# Antibody Fv design against a Spo0E family phosphatase

The target is an aspartyl-phosphate phosphatase Spo0E family protein from Clostridiaceae.

Target sequence: MSKQKELKEQIIELRNKMHIIIESKNDLLDYEVLSISQQLDHLLNEYYDVLSHIKNIKNIKKSSLEKFNR

Starting Fv, with heavy (HC) and light (LC) chains each numbered sequentially: VH: EVQLQQSGTVLARPGTSVKMSCKASGYTVTHYEMHWVKQRPGQGLEWIGSISFANGKTNYKQKFKGKAKLTAVTSASTAYMEVNSLTNEDSAVYYCTRHRKGLPKQYWGQGTLVTVSA VL: DIQMTQTTSSLSASLGDRVTIGCRASQDIVFEVNWYQQKPDGAVRLLIYYASFLRSGVPSRFSGSGSGTHFSLTISNLEQEDIGTYFCHQDLNSSWTFGSGTKLEIK

All structures and outcomes here are computed predictions, unconfirmed by experiment.

## 1. LC Y50->M and LC N93->S

LC Y50 packs against the target's R15, and LC N93 hydrogen-bonds to its Y48 (residues without a chain label are the target's). The mutant scores level with the starting design, which remains the running best. Methionine keeps R15 and adds L40, while serine touches Y48 without the bond, suggesting that bond is dispensable.

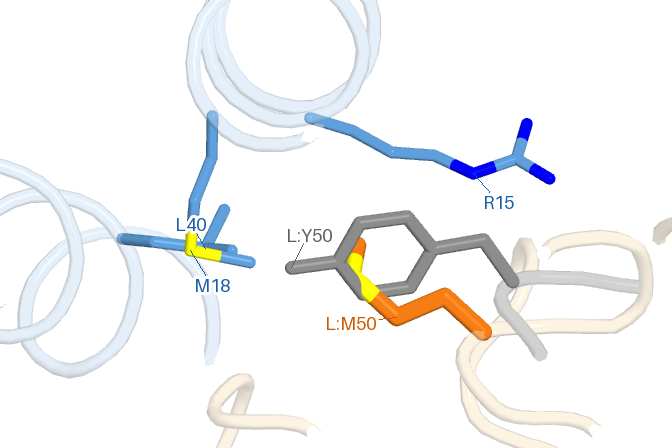
LC Y50->M beside R15, M18 and L40, with the old side chain gray, the new one orange and target residues blue. Here and below, any dashes link polar atoms that lie close in one sampled model; the discussion ignores those that don't recur across predictions.

## 2. HC H31->D

HC H31, in CDR-H1, rests against L29. Predicted affinity is essentially unchanged, so the mutation is set aside. Aspartate only grazes L29 and L34, implying that the histidine contact contributes little.

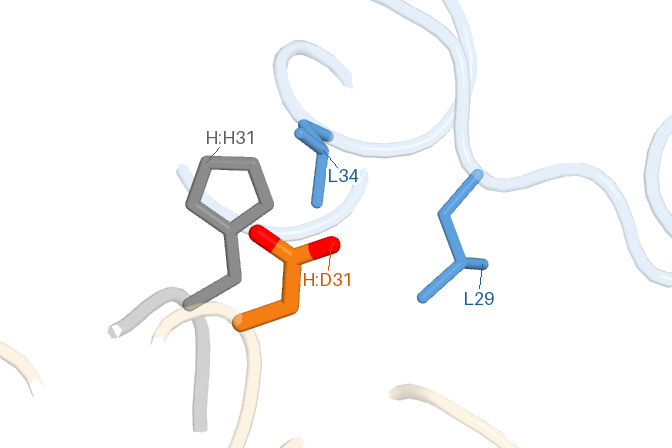
HC H31->D with L29 and L34.

## 3. HC R98->Y and LC E32->M

HC R98 has no stable target contact, while LC E32 lies against L44. The pair performs like the running best in silico and is dropped. The tyrosine finds no partner and methionine keeps L44, so neither charge appears essential at this stage.

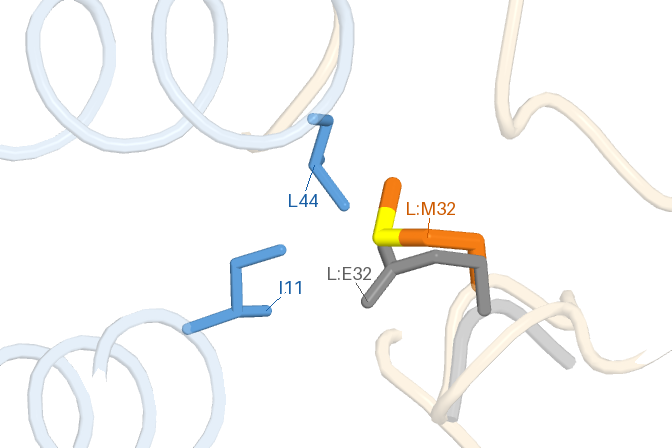
LC E32->M with I11 and L44.

## 4. LC D28->E and LC F53->V

LC D28 hydrogen-bonds to Q4 and Y47, and LC F53 covers R15 and H19. This mutant ties with the running best and is not kept. Glutamate trades both bonds for contact with L51, and valine retains only H19. New contacts from LC V30 to L44 and Y48 may compensate.

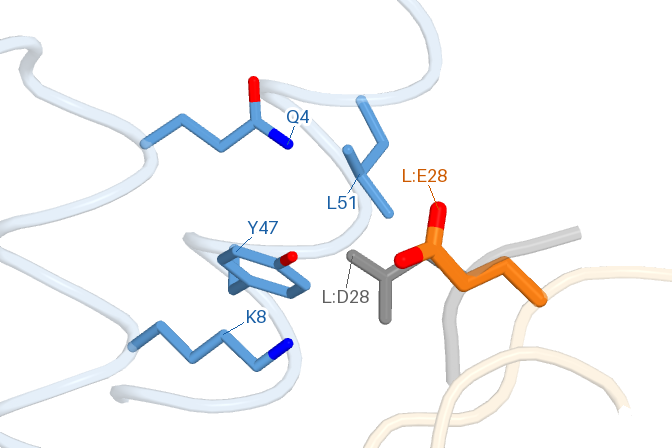
LC D28->E with Q4, K8, Y47 and L51.

## 5. HC R98->K

HC R98, at the base of CDR-H3, does not steadily engage the target. No change in affinity is expected, and arginine stays. Lysine preserves the charge and likewise finds no lasting partner.

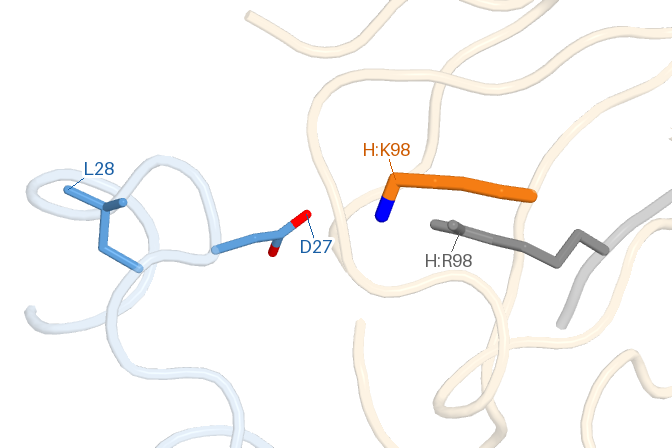
HC R98->K with D27 and L28.

## 6. LC V30->L

LC V30, in CDR-L1, sits against K8 and Y47. The mutant scores above the running best and replaces it. Leucine keeps both contacts and also reaches I11, so its extra length probably fills more of this hydrophobic patch.

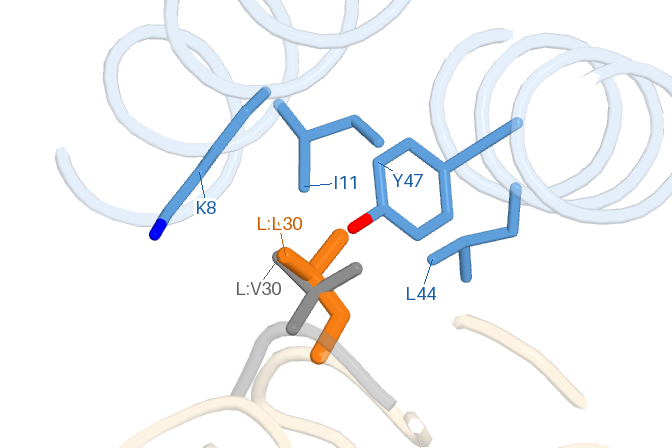
LC V30->L with K8, I11, L44 and Y47.

## 7. HC G102->Y

HC G102, in CDR-H3, only brushes M18, S37 and L40. The mutation is expected to enhance affinity and is carried forward. Tyrosine packs against S37, L40, D41 and L44 and hydrogen-bonds to both the side chain and backbone of D41. Filling the space left by glycine apparently outweighs the loss of HC K101's salt bridge to D41.

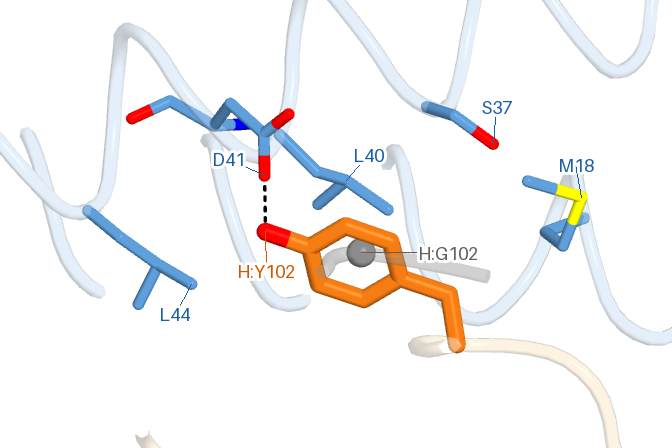
HC G102->Y with M18, S37, L40, D41 and L44.

## 8. LC L30->F and LC Y50->K

LC L30 contacts K8, I11 and Y47, while LC Y50 leans on R15 and bonds to it through the backbone. The mutant scores far below the running best and is discarded. Phenylalanine adds I12 and L44, but lysine loses the R15 packing. A positive charge beside arginine is a plausible cause, since neutral methionine is tolerated in mutant 1, though crowding by the new ring cannot be excluded.

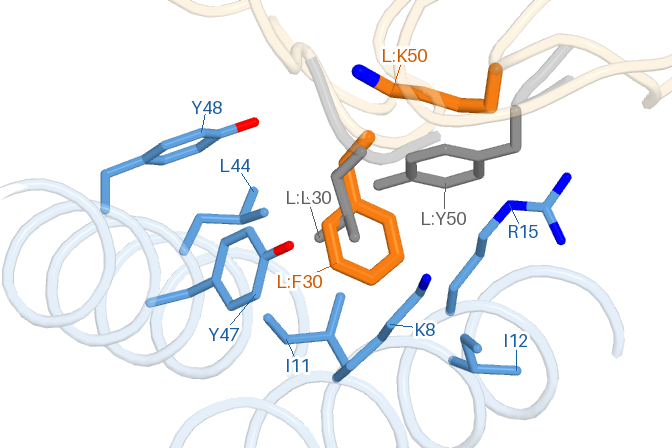
LC L30->F and LC Y50->K with K8, I11, I12, R15, L44, Y47 and Y48.

## 9. LC D28->G

LC D28 now hydrogen-bonds to Y47 and, through its backbone, to Y48. The mutant underperforms in silico, so aspartate stays. Glycine loses both bonds and scarcely reaches Y48. Because mutant 4 gives up the Y47 bond harmlessly, the cost may come from having no side chain or from a looser loop.

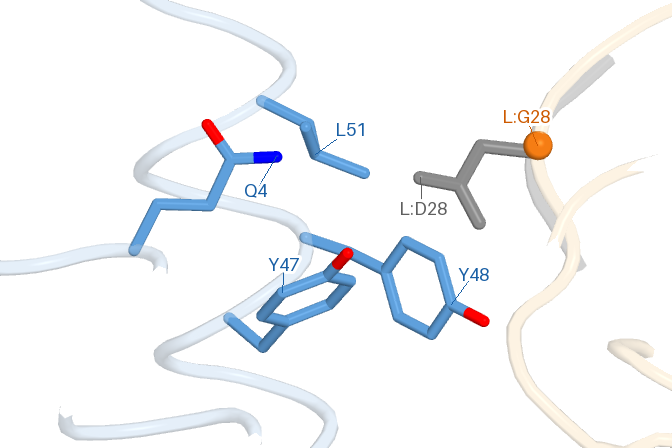
LC D28->G with Q4, Y47, Y48 and L51.

## 10. HC H31->D and HC K105->R

HC H31 touches L29 and HC K105 touches L28, both in a target loop. Together the mutations outperform the running best in silico, and both are adopted. Aspartate keeps L29, while arginine packs against D27 and hydrogen-bonds to the N26 backbone. HC R98 also gains a salt bridge to D27. The neutral result of mutant 2 hints that arginine matters more, but it is never tested alone.

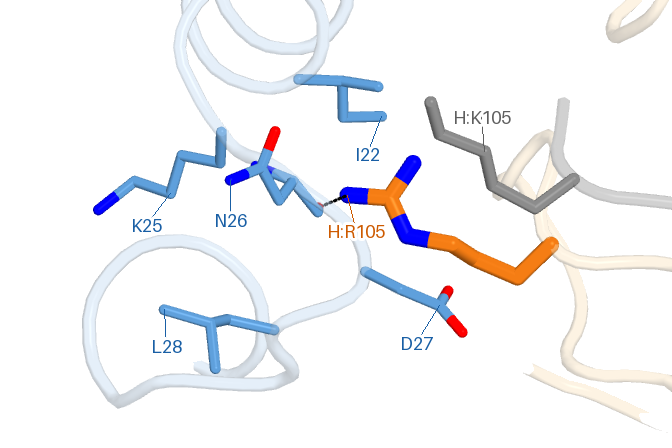
HC K105->R with I22, K25, N26, D27 and L28.

## 11. LC I29->L and LC S95->P

LC I29 makes only glancing contact with Y48, and LC S95, in CDR-L3, has no steady partner. The pair is expected to enhance affinity and joins the running best. The leucine's backbone hydrogen-bonds to Y48, while proline stays out of contact. Either could help by settling a loop, and their effects cannot be separated.

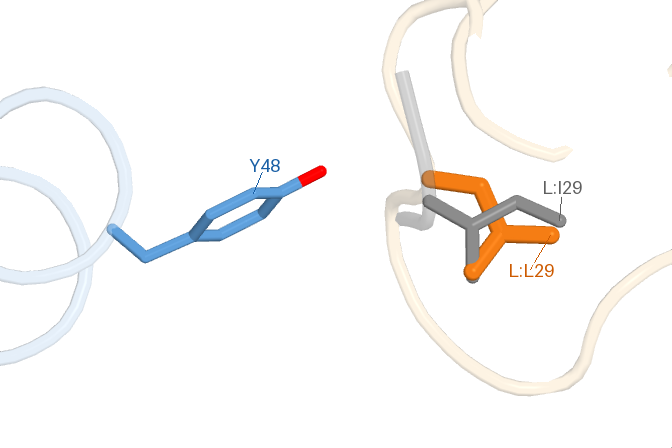
LC I29->L with Y48.

## 12. HC Q106->P and LC F53->H

HC Q106 has no stable target contact, whereas LC F53 spans R15, N16 and H19. In silico the mutant underperforms by a wide margin, and it is dropped. Histidine keeps only H19, and backbone bonds from LC L29 and LC L30 to Y48 disappear. Proline may also distort CDR-H3, since neighboring HC R105 loses its bond to the L28 backbone.

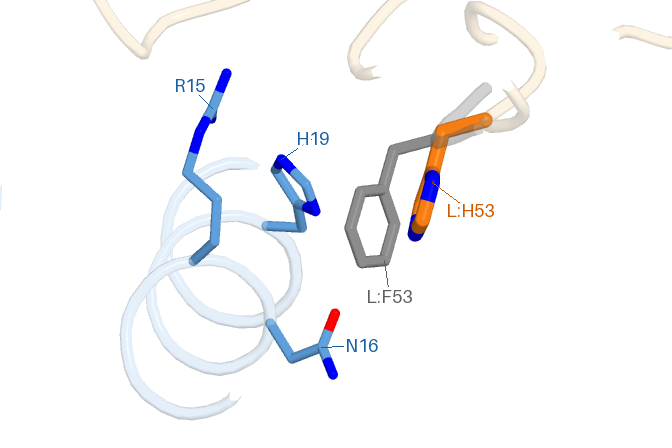
LC F53->H with R15, N16 and H19.

## 13. LC F53->H and LC D91->N

LC F53 again starts against R15, N16 and H19, while LC D91 has no lasting partner. This combination scores below the running best and is not kept. Histidine hydrogen-bonds to H19 but leaves R15 and N16, and asparagine makes no steady contact. Both histidine mutants fall back while the valine mutant holds level, suggesting a preference for nonpolar residues, although each carries a second mutation.

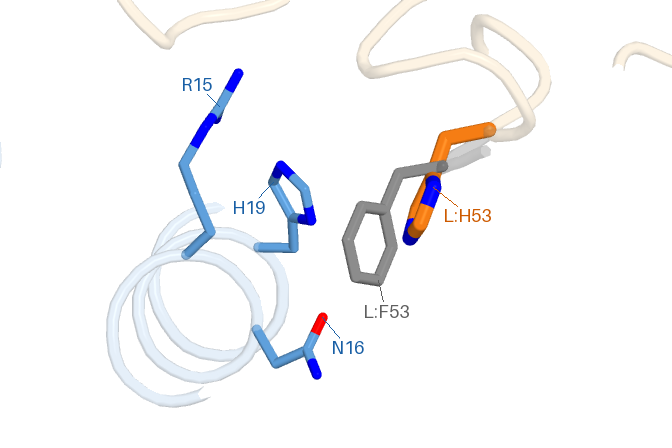
LC F53->H with R15, N16 and H19.

## 14. HC L103->D

HC L103, in CDR-H3, nestles against M18 and V33. The mutation is expected to reduce affinity, so leucine stays. Aspartate loses both contacts and merely skims I22, probably because a short, charged side chain suits this hydrophobic surface poorly.

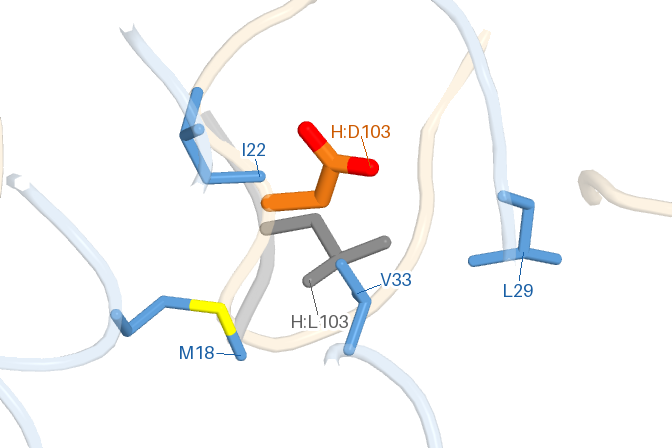
HC L103->D with M18, I22, L29 and V33.

## 15. HC L103->G and LC S56->K

HC L103 contacts M18 and V33, and LC S56 hydrogen-bonds to E23. A large drop in affinity is predicted, and neither mutation is kept. Glycine barely reaches M18 and I22, and lysine forms no salt bridge with E23 despite the opposite charges. Lost leucine packing likely contributes, as in mutant 14, but the lysine may share responsibility.

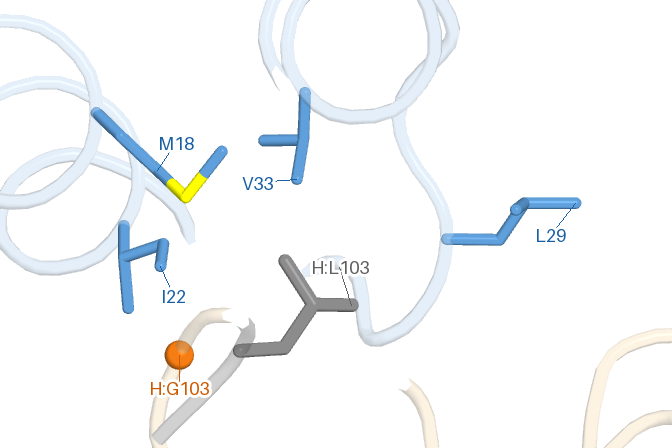
HC L103->G with M18, I22, L29 and V33.

## 16. HC Y27->L

HC Y27, in CDR-H1, only lightly touches the target's D27. The mutant scores far below the running best and is rejected. Leucine makes no steady contact, and the Fv shifts on the target, losing the HC R98 salt bridge and the contacts of HC D31 and HC R100 with L29. The tyrosine's slight contact cannot explain this, so its ring may support the heavy-chain loops.

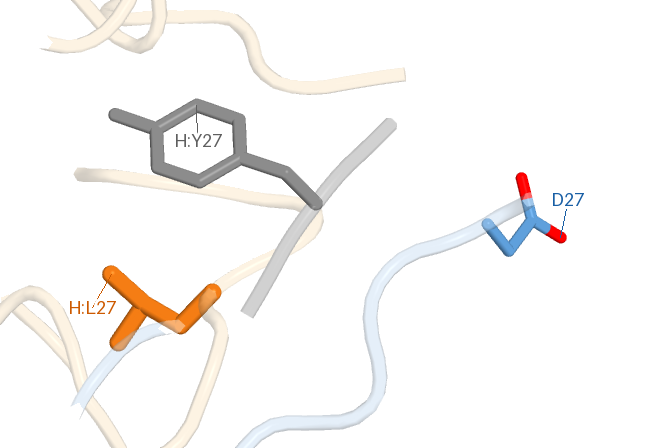
HC Y27->L with the target's D27.

## What the predictions favor

The best design is mutant 11, which scores far above the start and has a confidently predicted interface. It carries HC H31->D, HC G102->Y, HC K105->R, LC I29->L, LC V30->L and LC S95->P.

Final sequences: VH: EVQLQQSGTVLARPGTSVKMSCKASGYTVTDYEMHWVKQRPGQGLEWIGSISFANGKTNYKQKFKGKAKLTAVTSASTAYMEVNSLTNEDSAVYYCTRHRKYLPRQYWGQGTLVTVSA VL: DIQMTQTTSSLSASLGDRVTIGCRASQDLLFEVNWYQQKPDGAVRLLIYYASFLRSGVPSRFSGSGSGTHFSLTISNLEQEDIGTYFCHQDLNSPWTFGSGTKLEIK

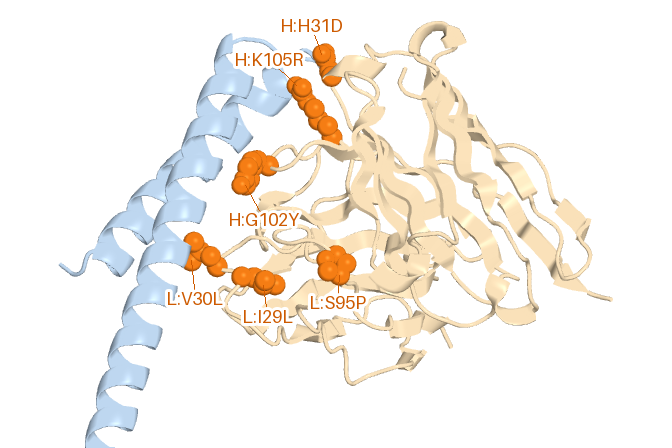
The final complex, with the target pale blue, the binder pale orange and side chains that differ from the start as orange spheres.

The predictions favor nonpolar packing on the target's helices, edged with hydrogen bonds. The clearest preferences are leucine at LC 30 against K8, I11 and Y47, tyrosine at HC 102 against L40, D41 and L44, and leucine at HC 103 against M18 and V33. Around R15 and H19, uncharged, hydrophobic side chains at LC 50 and LC 53 fare best. The best design also sets arginines at HC 98 and HC 105 against the D27 loop and anchors Y48 through the CDR-L1 backbone.

Avoid glycine at LC 28, aspartate at HC 103, and leucine in place of HC Y27, whose importance its contacts understate. On the weaker evidence of paired mutations, be wary of lysine at LC 50 or LC 56, phenylalanine at LC 30, histidine at LC 53, asparagine at LC 91, glycine at HC 103 and proline at HC 106.